The target is NAD kinase from Bacillota.

Target sequence: MKNFLILTNEKKDPGLRISKKIQDYIEKQGGISQRMCDFTRHVQKDMNCITKDTECVIVLGGDGTMLHAARLIVDHDIPMVGVNLGTLGFLTEIELSKLYDGLDGLLNDTFQIEERMMLDGRVIHADHETDHLPALNDVVIARSGFSRIISFRIMVNGKLLDVYEADGIIVSTPTGSTGYNLSAGGPVVNPKANVILITPICPHSLQSNSLVLSPEDEIDIYIENVRESQLEEAYVTFDGQVARKLQPGDVLQVRKSKKIARIIKVKGDSFYRILRIKVGGQNEEK

Starting binder sequence: DEDERIVSEQLREMQRNVREYSRRKARELAEEKGYEEGSEEYEEVVRRVRRAGIPVLRRFLRGDLGPFNFDRFPEPLDELLAQ

Backbone model:
């Protein structure tokens, strides 16, 4: 690869020093790079710095930063690679201690591209509908308060799947299985799988489990009050970063996106090693 | 492979320990209120403790509290429940 966009910000990269090191190294090796500072303030349509010649997006930060970048660049069909600035993550690839080895992998075309399925979701109101929004990890619908019991009616391909009395519902990709899904009691799924997960958040029934669906299933979620109330609202979040309001009578539609996140790997598969470290450390030291 | 096997055991252990501590904590809180096991009031305490455990686990899995370690799970849970 020769042409790179570097996404960074001051909070993660103080003084923009690490992004400067990356840019200088790429250019010393005969590549081209541009830096976009404070990119977390931009929306998808503000990505004028991406050109037809841009081959890779280098993202400085953790998994949350990668989720934001994936959603921001989703329509450009450009692979991205994460540079880890501190906290061990599932989506970041290049460790800062091995920065130049990772960059050499990019510059010398010694990498693999992993394709990660995304979700597409929107809210349908009585008089309008929201835009389609992508999610790499999850689309989550949850009640906004504690005052009322809310039922979540889940329709799959036009047929009733289940009704949950719960705090919310997580619709997760395999990539998202280690996120909110895991904390709520859902199963871990290898990111290479093609499934959609549905996991209830704190369901009233102890027998409520996660459901594994086909990637081709179309999911509609409604909220219903146990009692009539116009004050009961839910919020839908996309990767925990963008929110939409949902009221009784509205529909959350979720399906597999036609868009795919492309993540560059310069090392072998690390998914289970990272998960092992995060869940309980190592039983065998050194 | 070996990482898969080890993490499978660690996930089961995490889930078991969190569930066991949460049950003990719910029983303790319900007994302080005089609620009987099987009552609606008791089950609400169980749900409250379970609900509080989710953000605590999320902090561990994000790395905010370091790697998950059950010896370190009770304190942040108890703090959240005291609010």
């Amino acid at each position: 690869m020769k042409n790179f966009l570097i996404l960074t910000n001051e909070k993660k990269d103080p003084g923009l020093r690490i992004s400067k090191k990356i840019q200088d190294y790429i250019e010393k090796q005969g590549g081209i790079s541009q830096r976009m500072c404070d990119f977390t303030r931009h929306v998808q349509k503000d990505m004028n710095c991406i050109t037809k010649d841009t081959e890779c997006v280098i993202v400085l930060g953790g998994d949350g930063t990668m989720l934001h970048a994936a959603r921001l660049i989703v329509d450009h069909d450009i692979p991205m690679v994460g540079v880890n600035l501190g906290t061990l993550g599932f989506l970041t690839e290049i460790e800062l201690s091995k920065l130049y080895d990772g960059l050499d992998g990019l510059l010398n075309d010694t990498f693999q591209i992993e394709e990660r399925m995304m979700l597409d979701g929107r809210v349908i109101h009585a008089d309008h509908e929201t835009d389609h929004l992508p999610a790499l990890n999850d689309v989550v619908i949850a009640r906004s308060g504690f005052s009322r019991i809310i039922s979540f009616r889940i329709m799959v391909n036009g047929k009733l799947l289940d009704v949950y009395e719960a705090d919310g519902i997580i619709v997760s990709t395999p990539t998202g299985s280690t996120g909110y899904n895991l904390s709520a009691g859902g199963p871990v799924v290898n990111p290479k799988a093609n499934v959609i997960l549905i996991t209830p958040i704190c369901p009233h029934s102890l027998q409520s489990n996660s459901l594994v669906l086909s990637p081709e299933d179309e999911i509609d979620i409604y909220i219903e009050n146990v009692r009539e109330s116009q004050l009961e609202e839910a919020y839908v979040t996309f990767d925990g970063q963008v929110a939409r309001k949902l009221q009784p009578g509205d529909v959350l539609q979720v399906r597999k996106s036609k868009k795919i996140a492309r993540i560059i790997k310069v090392k072998g598969d690390s998914f289970y090693r990272i998960l092992r470290i995060k869940v309980g450390g190592q039983n065998e030291e050194k | 492979d070996e990482d898969e096997r080890i993490v499978s055991e660690q996930l089961r252990e995490m889930q078991r320990n969190v569930r066991e501590y949460s049950r003990r904590k719910a029983r303790e809180l319900a007994e302080e209120k005089g609620y009987e096991e099987g009552s609606e009031e008791y089950e609400e305490v169980v749900r409250r403790v379970r609900r509080a455990g989710i953000p605590v686990l999320r902090r561990f899995l994000r790395g905010d509290l370091g790697p998950f370690n059950f010896d370190r799970f009770p304190e942040p849970l108890d703090e959240l429940l005291a609010q």

All structures and binding outcomes described here come from computed predictions, not measurements.

## Design 1

The binder is changed by Gln10 to Asn, Val18 to Ser and Glu40 to Pro, and the predicted result is a large impairment of binding. Only Gln10, in helix 1, had steady contact with the target, at Gly280. No reliable bound arrangement emerges. Proline may disturb helix 2, but the changes cannot be judged separately.

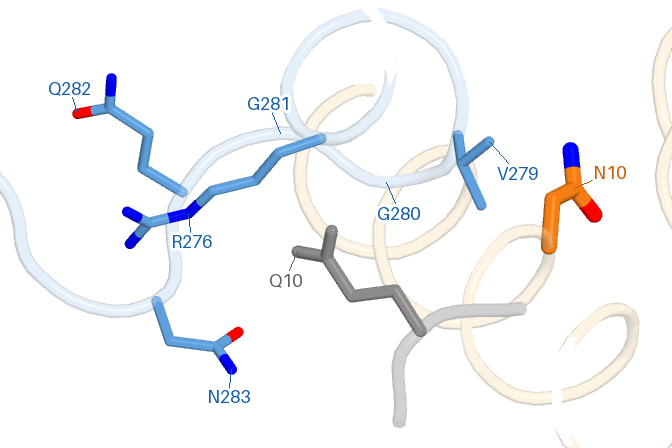
Gln10 to Asn, overlaid on the earlier pose near target Val279 and Gly280, with the old side chain gray, the new one orange and target residues blue. Only one of the repeated predictions is pictured each time, with dashes for its possible hydrogen bonds; a bond that most other predictions lack is treated as absent in the text.

## Design 2

Val7 to Ile, Gln10 to Asp and Arg58 to Trp appear in the model to compromise binding severely. Val7 rested against target Leu275 and Arg276, and Arg58, in helix 2, against target Tyr180 and Ser183. A rigid indole may fit poorly where a flexible arginine lay, though the new placement is too uncertain to show this.

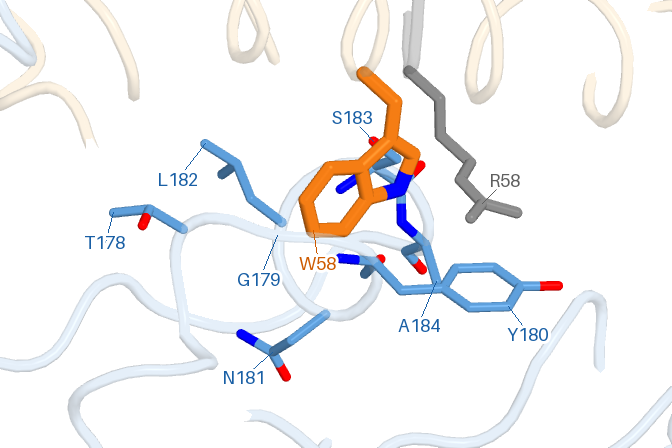
Arg58 to Trp, overlaid on the earlier pose beside target Tyr180 and Ser183.

## Design 3

Val7 to Ala, Gln10 to Asn and Arg58 to Pro are together a large predicted loss for binding, leaving no dependable pose. Proline lacks both arginine's reach toward target Tyr180 and the amide hydrogen a helix needs. It is a plausible cause, and the other changes may be bystanders.

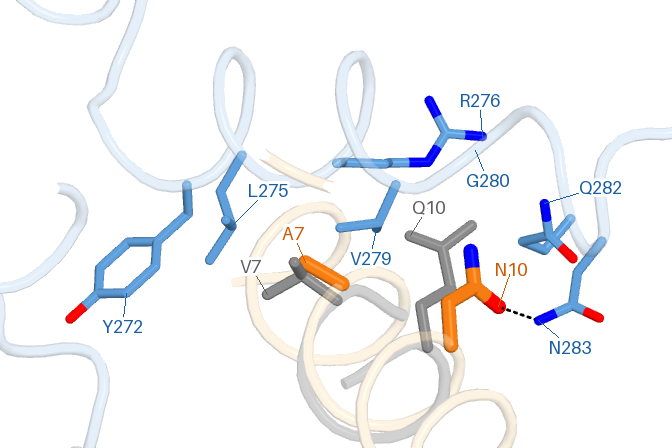
Val7 to Ala and Gln10 to Asn, near target Leu275, Arg276 and Gly280.

## Design 4

For Arg50 to Lys and Leu57 to Phe, both in helix 2, the computed effect on binding is strongly unfavorable. Arg50 donated a hydrogen bond to the backbone of target Pro203, and Leu57 lay against target Ser183. Lysine keeps the charge but not the guanidinium geometry, while phenylalanine adds bulk. Either might explain why the model cannot place the binder with confidence.

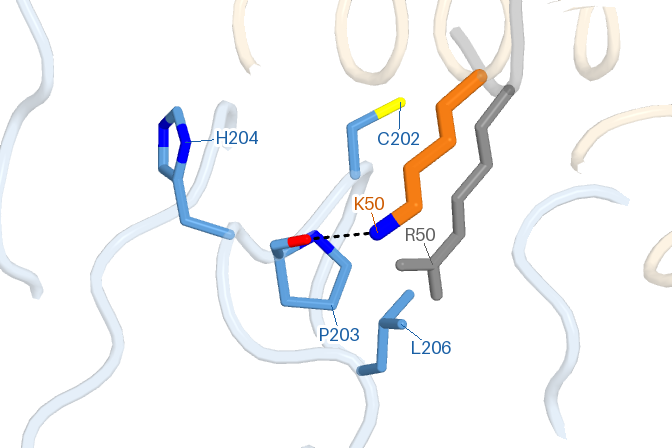
Arg50 to Lys, near target Pro203 and His204.

## Design 5

Arg50 to Tyr with Ile54 to Val is predicted to disfavor binding. Tyr50 touches target Leu206 but loses the hydrogen bond to Pro203. The shorter Val54 keeps contact with target Tyr180 and Ser183 but no longer reaches Ala184 or Cys202. The new aromatic contact apparently fails to repay these losses.

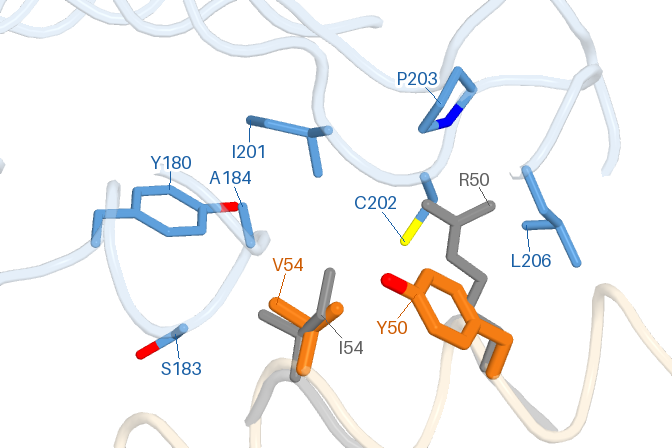
Ile54 to Val and Arg50 to Tyr, with target Tyr180, Ala184, Pro203 and Leu206.

## Design 6

The binder is changed by Glu2 to Ile and Glu4 to Lys, and a large predicted impairment follows, with no trustworthy pose. Glu2 had no lasting target contact, while Glu4 leaned on target Tyr272. Removing negative charge near target Arg273 and Arg276 may be costly, and acidic residues also tend to stabilize the start of a helix.

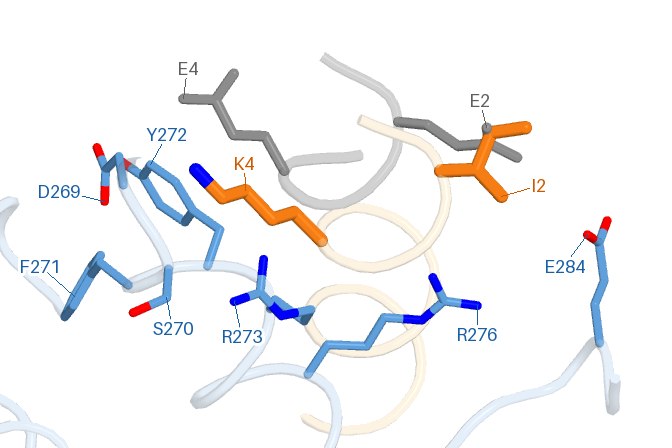
Glu4 to Lys and Glu2 to Ile, overlaid on the earlier pose near target Tyr272, Arg273 and Arg276.

## Design 7

Asp3 to Glu, Glu4 to Pro and Leu11 to Met appear to weaken modelled binding greatly. Asp3 formed a salt bridge with target Arg276, and Leu11 nestled among target Leu182, Val188 and Val279. With Glu4's contact to target Tyr272 also altered, several holds of helix 1 change at once, and the uncertain structure singles out none.

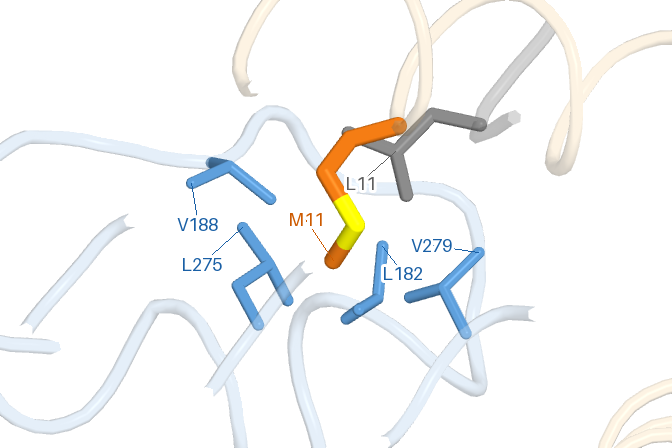
Leu11 to Met, overlaid on the earlier pose among target Leu182, Val188 and Val279.

## Design 8

Ile6 to Trp and Ile54 to Trp are a large loss for predicted binding. Ile6 lay along target Arg276, and Ile54 fitted against target Tyr180, Ser183, Ala184 and Cys202. No convincing complex forms, perhaps because the site around position 54 has too little room for an indole.

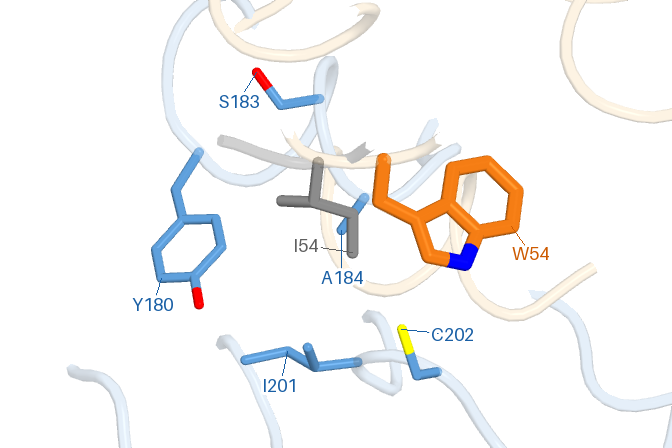
Ile54 to Trp, overlaid on the earlier pose by target Tyr180, Ala184 and Cys202.

## Design 9

For Leu11 to Ile, Met14 to Leu and Pro67 to Val, the predicted effect on binding is strongly unfavorable. Ile11 trades target Leu182 for Leu275, Leu14 only grazes the target Val279 that methionine contacted, and Val67 loses proline's faint touch on the target. Binder Asp3 also leaves target Tyr272 and Arg273, and the backbone hydrogen bond between binder Phe68 and target Lys278 disappears. Modest changes in shape seem to unsettle the wider interface.

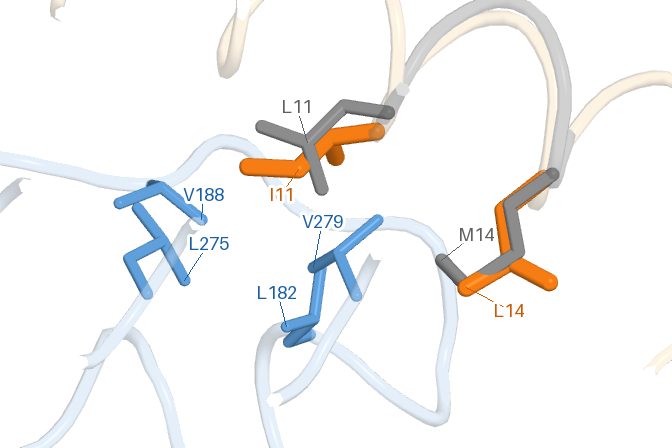
Leu11 to Ile and Met14 to Leu, facing target Leu182, Val188, Leu275 and Val279.

## Design 10

Glu9 to Arg with Gln10 to Asn is predicted to favor binding. Glu9 had no steady partner on the target, whereas Arg9 forms a salt bridge with target Glu284. Where Gln10 rested on target Gly280, the shorter Asn10 contacts Val279 and hydrogen-bonds to its backbone. Binder Met14 also gains contact with target Leu182.

Either new polar interaction could contribute, and the setbacks in designs 1 and 3 now look more likely to involve the changes accompanying Asn10. This replaces the starting binder as the best design so far, and both changes carry forward.

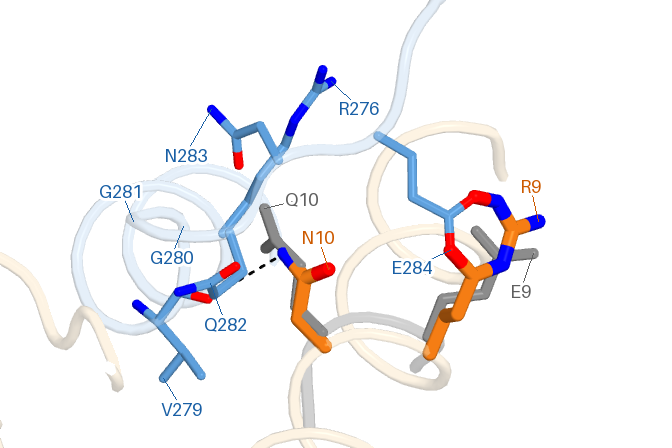
Gln10 to Asn and Glu9 to Arg, with target Val279, Gly280 and Glu284.

## Design 11

The binder is changed by Arg58 to Phe and Arg62 to Met, and the computed consequence is a large impairment of binding. Arg58 lay against target Tyr180 and Ser183, with a backbone hydrogen bond to the latter, while Arg62 only brushed target Thr87 and Lys278. Two charged side chains become nonpolar, and the binder has no assured placement.

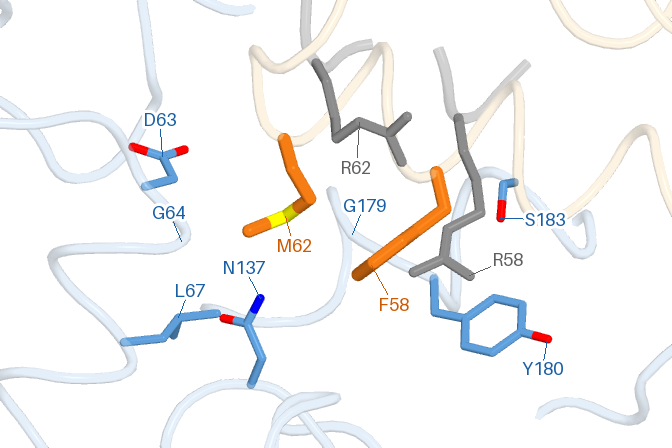
Arg58 to Phe and Arg62 to Met, with target Gly179, Tyr180 and Ser183.

## Design 12

Arg51 to Leu and Arg58 to Phe appear to compromise predicted binding severely, again without a reliable pose. Leucine cannot keep Arg51's salt bridge with target Asp167, although it removes a like charge near target Arg143. Every design replacing Arg58 has fared badly, which suggests that rings suit this position poorly, but none changes it alone.

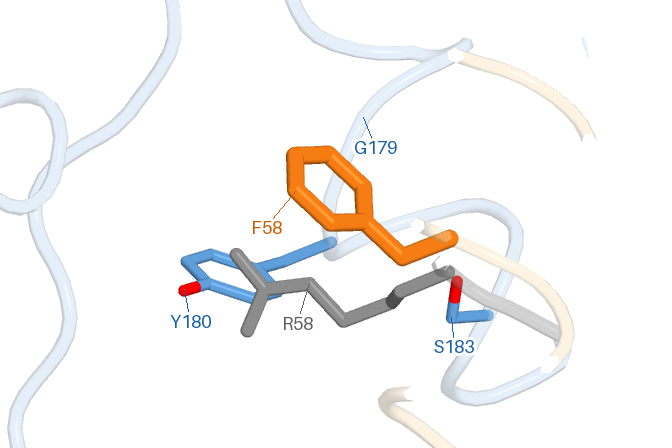
Arg58 to Phe, beside target Tyr180 and Ser183.

## Design 13

Leu11 to Trp, Leu61 to Val and Phe70 to Ser are a large predicted loss for binding. Leu61 contacted target Leu182 and made a backbone hydrogen bond to Lys278, while Phe70, in helix 3, skimmed target Gln282. Tryptophan may crowd the hydrophobic patch at position 11, and β-branched valine suits helices less well than leucine. The pose is too doubtful to test either idea.

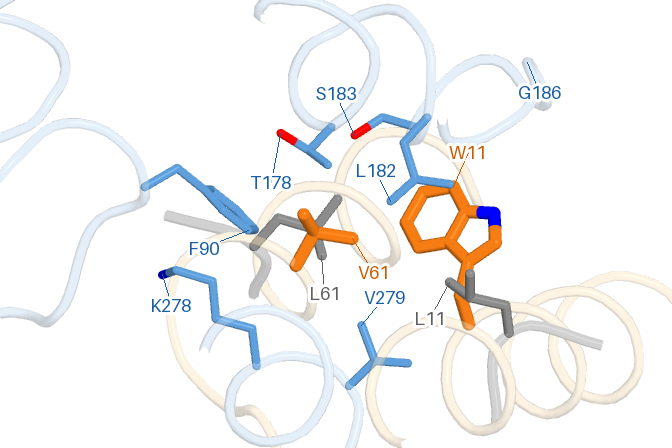
Leu61 to Val and Leu11 to Trp, overlaid on the earlier pose around target Leu182 and Val279.

## Design 14

For Glu4 to Gln, Leu11 to Met and Leu61 to Val, the modelled effect on binding is strongly unfavorable. Gln4 and Val61 keep their predecessors' contacts. Met11 retains target Val279 but loses Leu182 and Val188, and binder Met14 also leaves Leu182. Weaker coverage of this hydrophobic patch may contribute, despite a new contact between binder Arg50 and target Leu206.

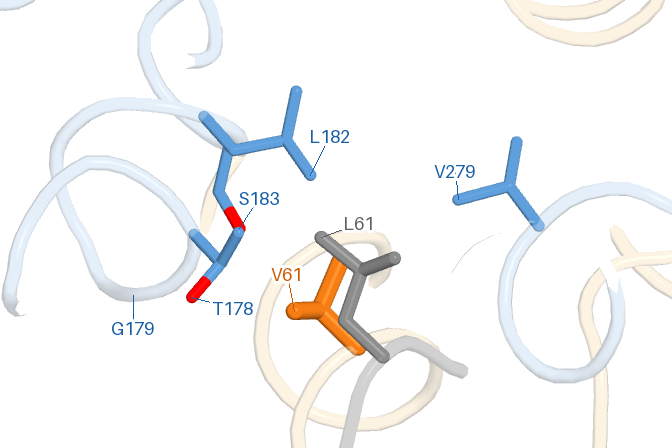
Leu61 to Val, near target Leu182 and Ser183.

## Design 15

Val7 to Ala, Gln15 to Arg and Pro55 to Asn together favor binding in the prediction. Ala7 keeps valine's contacts with target Leu275 and Arg276. Gln15 hardly reached the target, but the longer Arg15 hydrogen-bonds to the backbone of target Gly186. Position 55 has no steady target contact in either form, though removing proline may relax helix 2.

Binder Asn10 gains a hydrogen bond to the backbone of target Arg276, and target Ser183 loses its interactions with binder Arg58 while gaining contact with Leu61. No single change can take the credit. All three carry forward in what is now the best design so far.

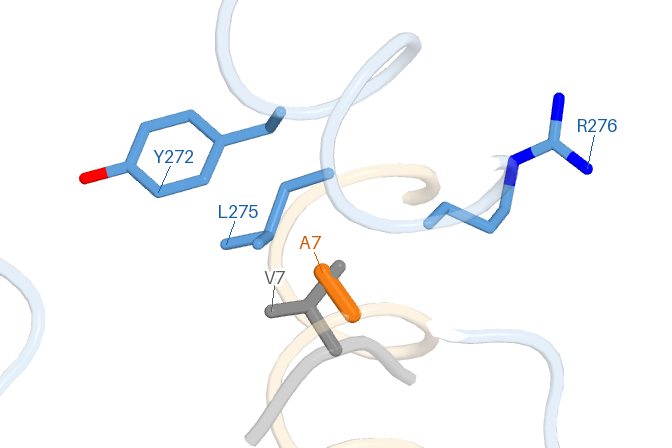
Val7 to Ala, against target Leu275 and Arg276.

## Design 16

The binder is changed by Leu11 to Ala, Arg15 to Leu and Arg51 to Met, with no net effect on predicted binding. Ala11 scarcely reaches the hydrophobic patch, but Leu15, giving up the bond to target Gly186, now contacts Leu182 and Gly185 and may compensate. Met51 loses both the salt bridge to target Asp167 and the like charge near Arg143, and lies against Ile201 and Cys202.

Binder Arg58 regains its bond to target Ser183, while Asn10 loses its bond to Arg276. Gains and losses may cancel, and these changes are not kept.

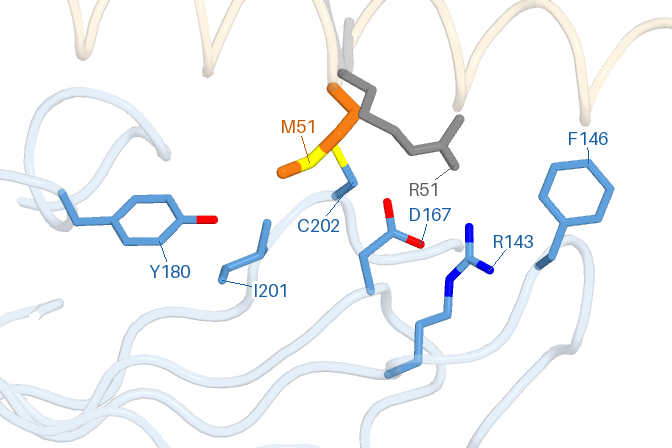
Arg51 to Met, among target Arg143, Asp167, Ile201 and Cys202.

## The final design

Design 15 is the best overall, with a confidently modelled interface and far better predicted binding than the start. It carries Val7 to Ala, Glu9 to Arg, Gln10 to Asn, Gln15 to Arg and Pro55 to Asn, although Arg9's salt bridge is not among its final contacts.

Final binder sequence: DEDERIASRNLREMRRNVREYSRRKARELAEEKGYEEGSEEYEEVVRRVRRAGINVLRRFLRGDLGPFNFDRFPEPLDELLAQ

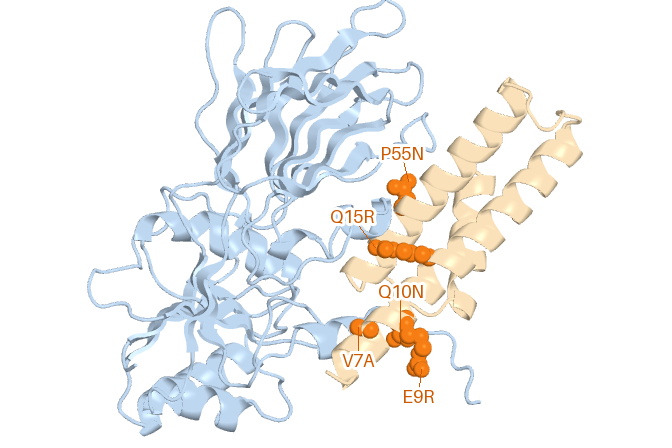
The final complex, with the target pale blue, the binder pale orange and side chains that differ from the start as orange spheres.

## What the predictions favor

On binder helix 1, the predictions favor acidic residues at 3 and 4, beside target Tyr272 and Arg276, and accept a small side chain at 7. Leu11 and Met14 cover the hydrophobic patch around target Leu182 and Val279, while Asn10 and Arg15 supply hydrogen bonds to exposed target backbone.

On helix 2, they favor Arg50 for the backbone of target Pro203, medium-sized aliphatic residues at 54, 57 and 61 around Ser183, and Arg58 against Tyr180. The binder's Pro67–Phe68 loop holds target Lys278. Leu11, Arg15 and Arg51 can be replaced together at no predicted cost, so none appears indispensable.

Designs with bulky aromatics at 6, 11, 50, 54, 57 or 58, or new helical prolines, all fare worse in prediction, as do those with Ile or Met at 11. These changes always come with others, so they are cautions rather than individual verdicts.